The binder covers a patch of the target made of two short helical stretches, the loops beside them and part of a strand. The target is a dinitrogenase iron-molybdenum cofactor protein from Clostridiaceae, possibly a single domain of it, and the binder is a nanobody of 121 residues. Every structure and every change in binding described here is a computational prediction, not an experimental observation.

Target sequence: MRIAVAVTGDIISDHFGHCENYQVFELENGEIIKEENHKNPGHAPGITPPIFVAGLNVEAAIGGTVGQGAVDVMKEAGVDVILGVSGDPRTAAKDYAAGKLSTDADAIKKCGNC

Starting nanobody: QVQLVESGGGLVQAGGSLRLSCAASGFTVEDSFMHWYRQAPGKEREWVAAIIGRRGFTHYADSVKGRFTISRDNAKNTVYLQMNSLKPEDTAVYYCNVMLLLRSGGPEHYWGQGTQVTVSA

Predicted complex (target, then binder):
């Protein structure tokens, strides 16, 4: 199971699309067995943060807030989008794997750059 | 060494079709962020389509949705762009691109030489 988390500093980013990095956690039997760190490429022709995350071969993406357009892209790519999450990235990845996380509806924003 | 070689360009009448190919070496297409871009004379290069990751997620610019299809053959390490219902405004040099995730830093882009597509009225 591979899970991406939007990270700024050492914590889950408030801004899924404007985070510093996407950390990818591989989990097996509820335990993290591997971590990857990928710099956010930003918005560029042909690549946007949700498209970049879709290419990381993850089952889920976790963060604070993001616009509906980015949610739609990641869902189309088969990525489960979990928003309204704060705190420790590793804890969030484990909580998702345990079925303990769900999306806060207010974390989905109607803006072009969220 | 990363290399991308485009082929399949040419002259076609409006409403016609072409299939572009991008033969890749030095990396595995299946694991990569593969793109087609195009550049018309006097214009900036614009993104056209992407096929991404092991799932092969595809995404298109609005201007080509429903007319163009990106695909790949992982055994041949090759990406294709099927272009249907071509219009004169599709006239451009078409470039294959890969974005690779390097351990030492952020993503790096590599480009092919381009292939000319000309659509006459």
């Amino acid at each position: 199971m591979r899970i991406a988390v939007a990270v700024t500093g050492d914590i889950i980013s408030d801004h899924f699309g404007h985070c510093e990095n996407y950390q990818v956690f591989e989990l097996e039997n509820g335990e993290i067995i591997k971590e990857e760190n990928h710099k956010n490429p930003g918005h560029a022709p042909g690549i946007t943060p949700p498209i970049f995350v879709a290419g990381l071969n993850v089952e889920a993406a976790i963060g604070g807030t993001v616009g509906q357009g980015a949610v739609d892209v990641m869902k189309e790519a088969g990525v489960d989008v979990i928003l309204g999450v704060s705190g420790d990235p590793r804890t969030a990845a484990k909580d998702y794997a345990a079925g303990k996380l769900s999306t806060d509806a207010d974390a989905i924003k109607k803006c072009g750059n969220c | 060494q990363v290399q991308l070689v485009e082929s399949g360009g040419g002259l076609v009448q409006a409403g016609g079709s072409l299939r572009l190919s991008c033969a890749a070496s030095g990396f595995t297409v299946e694991d990569s962020f593969m793109h087609w871009y195009r550049q018309a004379p006097g214009k900036e290069r614009e993104w056209v389509a992407a096929i991404i990751g092991r799932r092969g997620f595809t995404h298109y610019a609005d201007s080509v949705k429903g007319r163009f299809t990106i695909s790949r053959d992982n055994a041949k390490n090759t990406v294709y762009l099927q272009m249907n219902s071509l219009k004169p405004e599709d006239t451009a040099v078409y470039y294959c691109n890969v974005m690779l995730l390097l351990r030492s830093g952020g993503p790096e882009h590599y480009w092919g030489q381009g292939t000319q597509v000309t659509v006459s009225a």

Residues are numbered sequentially along each chain, not by an antibody scheme. In the starting model, the binder's F33 in CDR1 lies against target I47, F52 and G55, while M99 and L101 in CDR3 also meet F52. CDR2 spreads across both helices, with I52 and H59 on target I51, R54 at N57, and F57 on V73, E76 and A77. Its R55 forms hydrogen bonds to the target backbone at V58 and A77. The framework residues Y37 and W47 meet the target loop around P45. Each variant is built from, and compared with, the best design so far, called the reference.

Once the variant with L101G and P107G is considered, binding is expected to decrease relative to the reference. In CDR3, L101 rests on target F52 and P107 only grazes P41, and with glycine at both positions the model finds no reliable pose. Removing the leucine takes away a nonpolar contact, and two new glycines probably loosen the loop, but the effects cannot be separated. Neither change is kept.

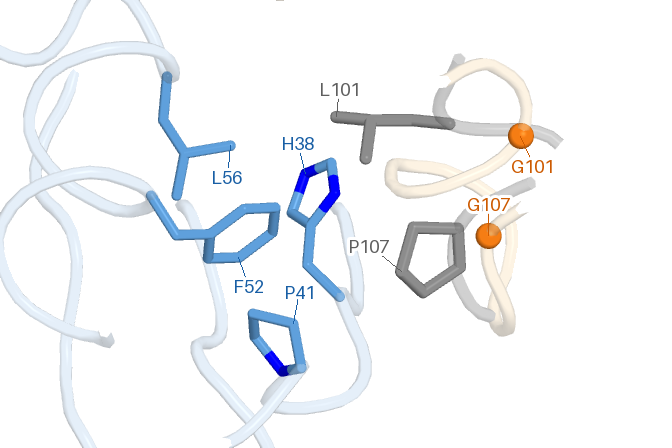
L101G and P107G near target H38, P41, F52 and L56, with old side chains in gray, new ones in orange and target residues in blue. In every panel, a dashed line is a polar contact in that particular model; the discussion ignores those that don't recur across predictions.

With R55Y in place, predicted binding stays about level. The CDR2 arginine donates hydrogen bonds to the backbone of target V58 and A77, whereas the tyrosine lies against A77. Elsewhere, the binder's F57 gains target I51 but leaves A77, I52 leaves G55, and Y37 loses its hydrogen bond to P45. The new packing may offset the losses, but there is no clear advantage, so arginine stays.

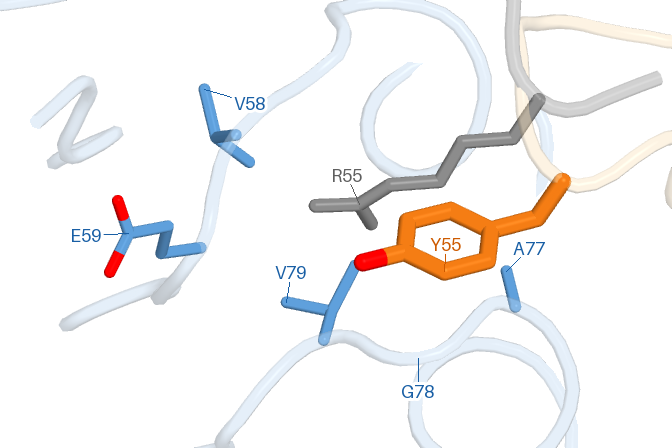
R55Y beside target V58, E59, A77, G78 and V79.

As for G53R, the binder is predicted to end up binding far worse. This CDR2 glycine lies just within reach of target G55 and N57, and the arginine variant has no dependable pose. Glycine has no side chain and allows backbone angles that other residues resist, so the likely trouble is crowding, a strained loop or both. The reference is unchanged.

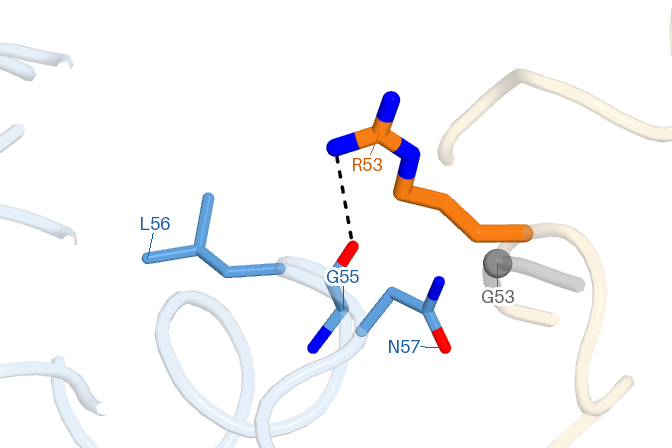
G53R next to target G55, L56 and N57.

Combining G53A with F57W is expected to weaken binding. The alanine settles against target G55, and the tryptophan touches A54 and A77 where phenylalanine covers V73, E76 and A77. Meanwhile the binder's I52 loses G55, and the backbone of R54 loses its hydrogen bond to N57. The added bulk seems to shift CDR2 out of its fit, although either change could be responsible. Both are dropped.

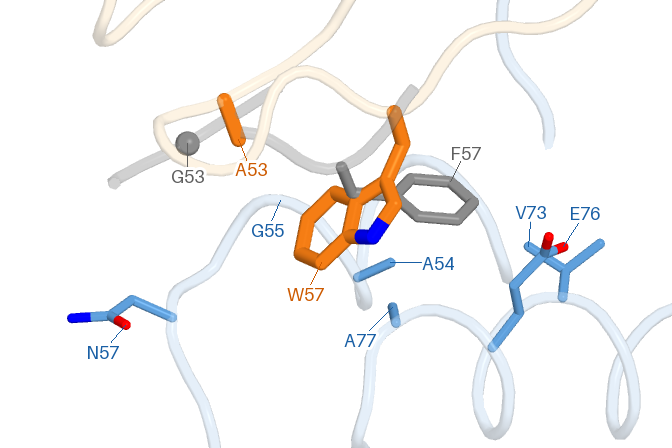
G53A and F57W with target A54, G55, N57, V73, E76 and A77.

With F33Y and T58R in place, predicted binding rises. Tyrosine keeps the ring's contacts with target I47, F52 and G55 and adds a hydrogen bond to the backbone of F52. Position 58 in CDR2 makes no lasting contact as either threonine or arginine. Nearby, the binder's F57 picks up target I51, while I52 slips off G55. A hydroxyl that finds a partner without sacrificing packing is the more evident explanation, though an indirect contribution from R58 cannot be excluded. This variant becomes the reference, with both changes.

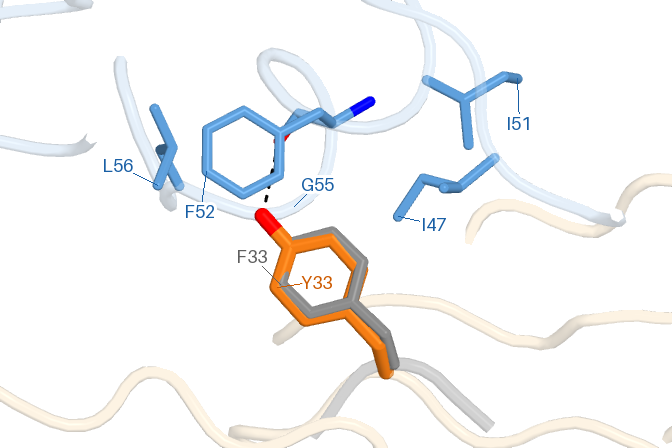
F33Y against target I47, I51, F52, G55 and L56.

As for Y33N, the model predicts far worse binding. Tyrosine supplies both a broad nonpolar face and a hydrogen bond, and with asparagine the complex cannot be placed with confidence. A short amide can form hydrogen bonds, but it probably cannot fill the space over target I47, F52 and G55. Tyrosine is retained.

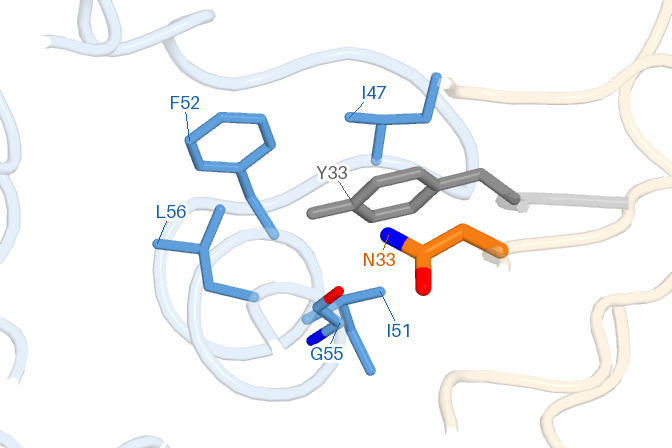
Y33N facing target I47, I51, F52, G55 and L56.

When G53R is introduced into the reference that now carries Y33 and R58, binding is again expected to decrease sharply. The glycine still sits at the edge of target G55 and N57, and arginine again leaves no credible pose. The intolerance therefore appears to be local to this part of CDR2, and the change is discarded.

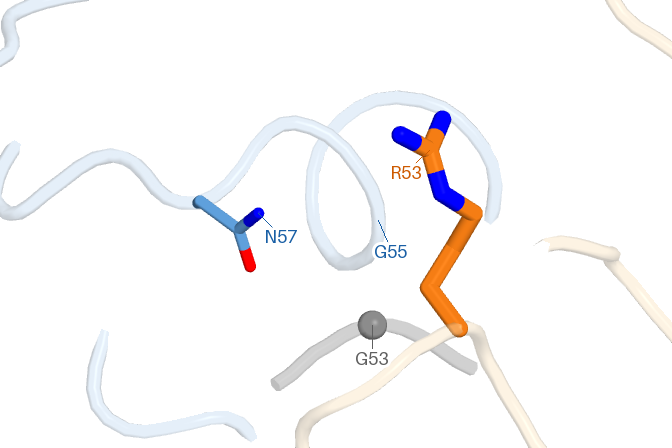
G53R alongside target G55 and N57.

With R55E in place, predicted binding falls. In the current reference, the arginine hydrogen-bonds to the backbone of target V58, A77 and G78. Glutamate only brushes A77, and the binder's F57 loses target I51. A carboxylate cannot donate hydrogen bonds to backbone carbonyls, and it brings negative charge near target E59. Since tyrosine is tolerated here, the penalty may come from giving up those bonds with no packing in return, compounded by the charge. Arginine remains.

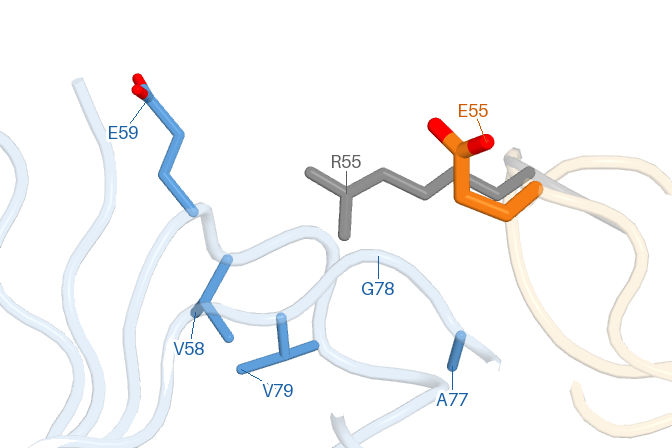
R55E near target V58, E59, A77, G78 and V79.

As for G53V with L101Y, the binder ends up far worse in predicted binding. The glycine's light touch on target G55 and N57 and the leucine's contact with F52 give way to a model with no trustworthy pose. A branched side chain at position 53 fits the suspicion of crowding there, but the larger ring at 101 may also contribute. Neither is carried forward.

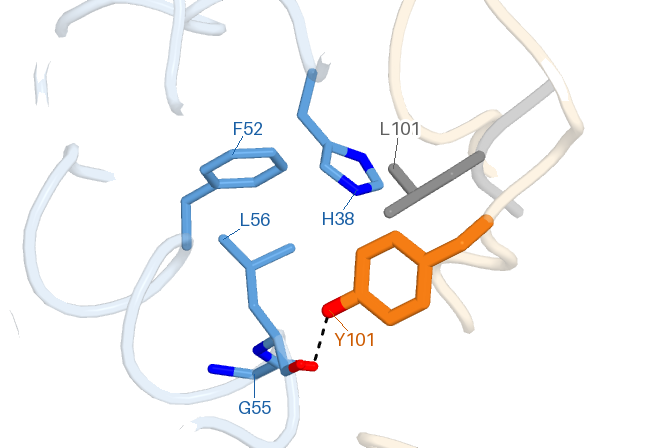
L101Y beside target H38, F52, G55 and L56.

Once Y33I and L101V are made together, binding is expected to decrease. Isoleucine keeps target F52 and G55 but loses I47 and the backbone hydrogen bond. Valine at 101 meets H38 and L56 as well as F52, and the binder's I52 gains I51 and A54. However, R103 in CDR3 comes close to target K34, a like charge. The extra packing apparently does not repay the lost tyrosine contacts and the possible repulsion, and the reference stands.

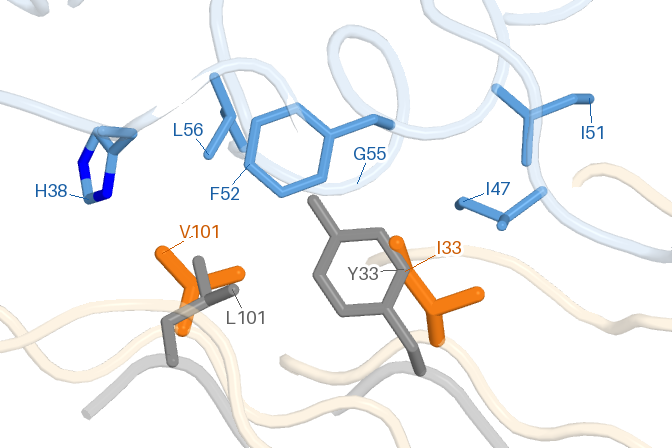
Y33I and L101V among target H38, I47, I51, F52, G55 and L56.

With I52V in place, predicted binding rises. In the reference, this CDR2 isoleucine only skims target I51, A54 and G55, whereas valine sits snugly against them. Valine is shorter by one carbon, which probably lets the loop seat better on the helix. A smaller side chain can thus make fuller contact, and since this change is made alone, the gain belongs to it. The V52 variant is the new reference.

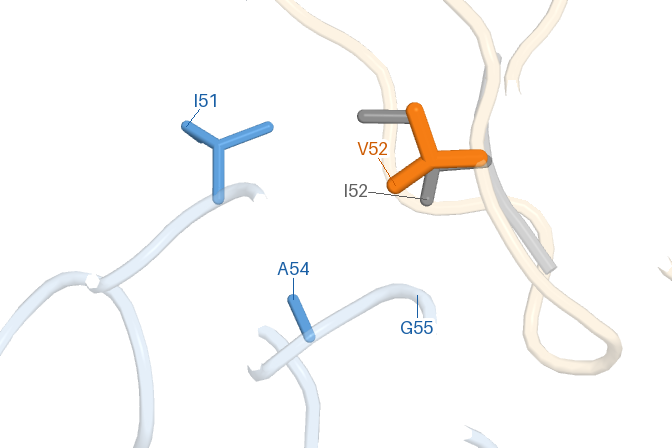
I52V against target I51, A54 and G55.

As for Y33L with G53P, binding is predicted to be far worse. Tyrosine's hold on target I47, F52 and G55 and glycine's slight contact with G55 are replaced by a complex the model cannot settle. Leucine lacks both ring and hydroxyl, and proline restricts the backbone where glycine leaves it free. Either could account for the result, and both are set aside.

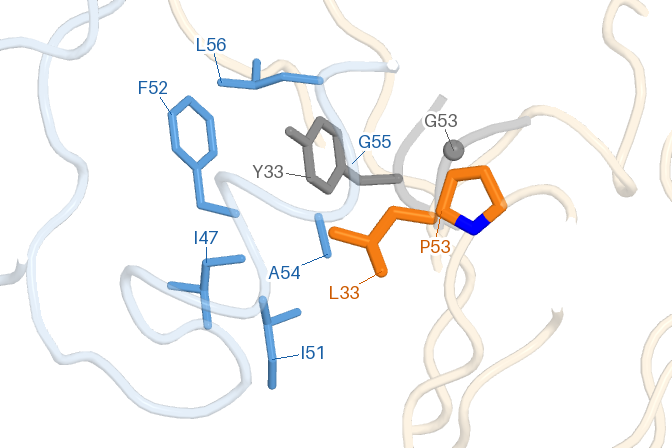
Y33L and G53P with target I47, I51, F52, A54, G55 and L56.

The F57D variant is expected to bind much more weakly than the reference. The CDR2 phenylalanine bridges the two target helices, touching I51 on one and V73, E76 and A77 on the other. With aspartate, no convincing pose emerges. A small charged group is presumably a poor cover for this largely nonpolar patch, especially beside the acidic E76. Phenylalanine stays.

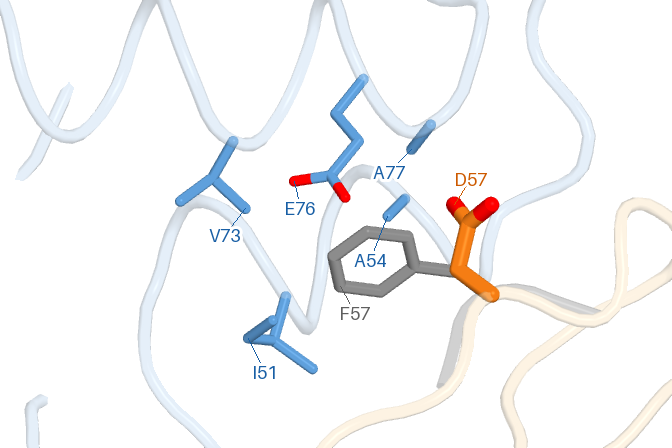
F57D, laid onto the reference's pose, near target I51, A54, V73, E76 and A77.

With Y33Q and H35S in place, predicted binding falls. Glutamine preserves the hydrogen bond to the backbone of target F52 and still lies on F52 and G55, but it loses I47. At position 35, also in CDR1, a marginal contact with G46 is exchanged for an equally marginal one with I47. The result suggests that the hydrogen bond does not substitute for the ring, although the serine may share the cost. Neither change is adopted.

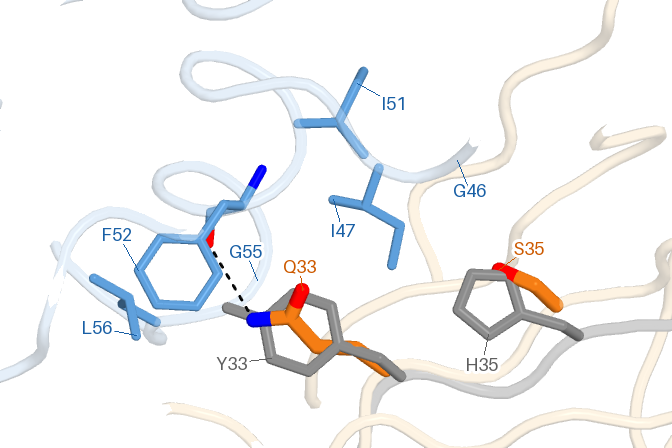
Y33Q and H35S by target G46, I47, I51, F52, G55 and L56.

As for F57W on its own, the binder is predicted to bind far worse. Tryptophan touches the same target residues as phenylalanine, namely I51, V73, E76 and A77. Elsewhere, the binder's V52 loses target I51, and L101 loses a contact it has with H38 in this reference. The larger ring may nudge the binder out of position, but the contacts do not fully explain so large a drop. The reference keeps F57.

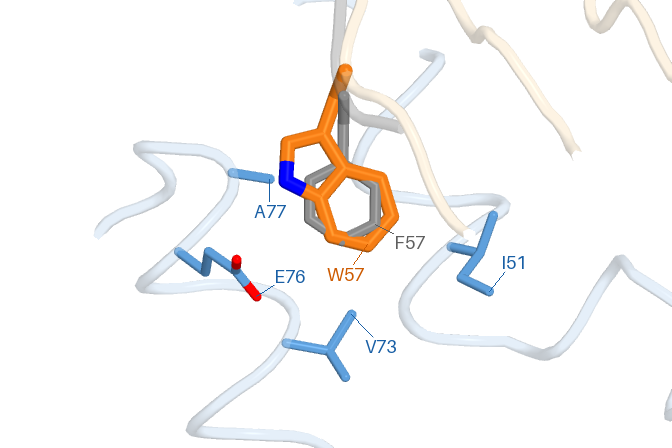
F57W against target I51, V73, E76 and A77.

Once Y33K is considered, binding is expected to decrease greatly. Lysine replaces the ring that covers target I47, F52 and G55, and the model no longer finds a secure pose. Its flexible chain offers no flat face, and its charge would probably be costly to bury on this nonpolar surface. Tyrosine is kept.

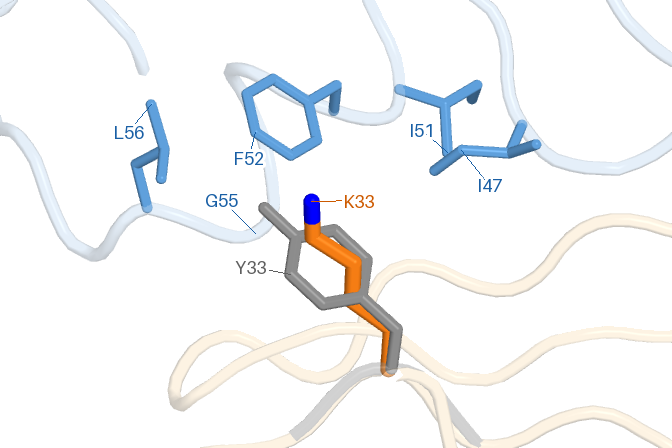
Y33K, laid onto the reference's pose, with target I47, I51, F52, G55 and L56.

With S104D and P107T in place, predicted binding rises. Neither original CDR3 residue holds a steady contact in the reference. The aspartate just reaches target K39, and the threonine lightly touches P41 and F52. Between them, the binder's G105 gains a backbone-to-backbone hydrogen bond with K39. Replacing proline may let the loop approach the target strand, and the aspartate may be attracted to the lysine, but neither change is tested alone. Both are carried forward.

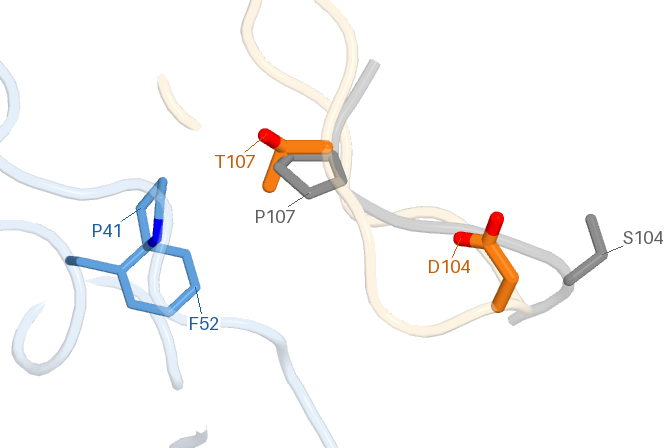
S104D and P107T, with target P41 and F52.

This variant is the best design overall. It carries F33Y, I52V, T58R, S104D and P107T, its interface is modelled with confidence, and it is predicted to bind far better than the starting nanobody.

Final nanobody: QVQLVESGGGLVQAGGSLRLSCAASGFTVEDSYMHWYRQAPGKEREWVAAIVGRRGFRHYADSVKGRFTISRDNAKNTVYLQMNSLKPEDTAVYYCNVMLLLRDGGTEHYWGQGTQVTVSA

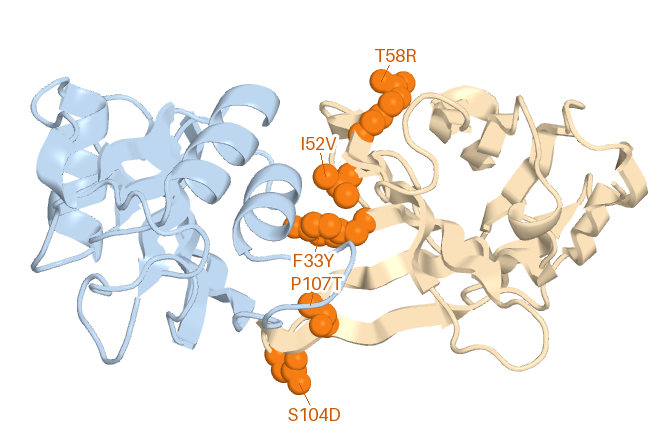
The whole final complex, with the target in pale blue, the binder in pale orange and the side chains that differ from the start as orange spheres.

On this target, the predictions favor close nonpolar packing on the helices, bordered by hydrogen bonds to the target's backbone. Binder position 33 does best with an aromatic ring over target I47, F52 and G55, preferably tyrosine, which also bonds to the backbone of F52. Position 57 favors phenylalanine between I51 and the helix bearing V73 and A77, position 52 a compact valine, and position 53 glycine. Arginine suits the backbone around V58, A77 and G78 from position 55, though tyrosine does about as well. In CDR3, the best model keeps M99 and L101 on F52 and, with D104 and T107, pairs the backbone of G105 with K39. It also retains W47, R54 and H59, whose contributions are untested.

The predictions argue against nonaromatic residues at 33, acidic residues at 55 or 57, tryptophan at 57, and added bulk at 53. A pair of glycines at 101 and 107 is also disfavored. Throughout, a side chain that fits its site fares better in the models than one that is simply larger.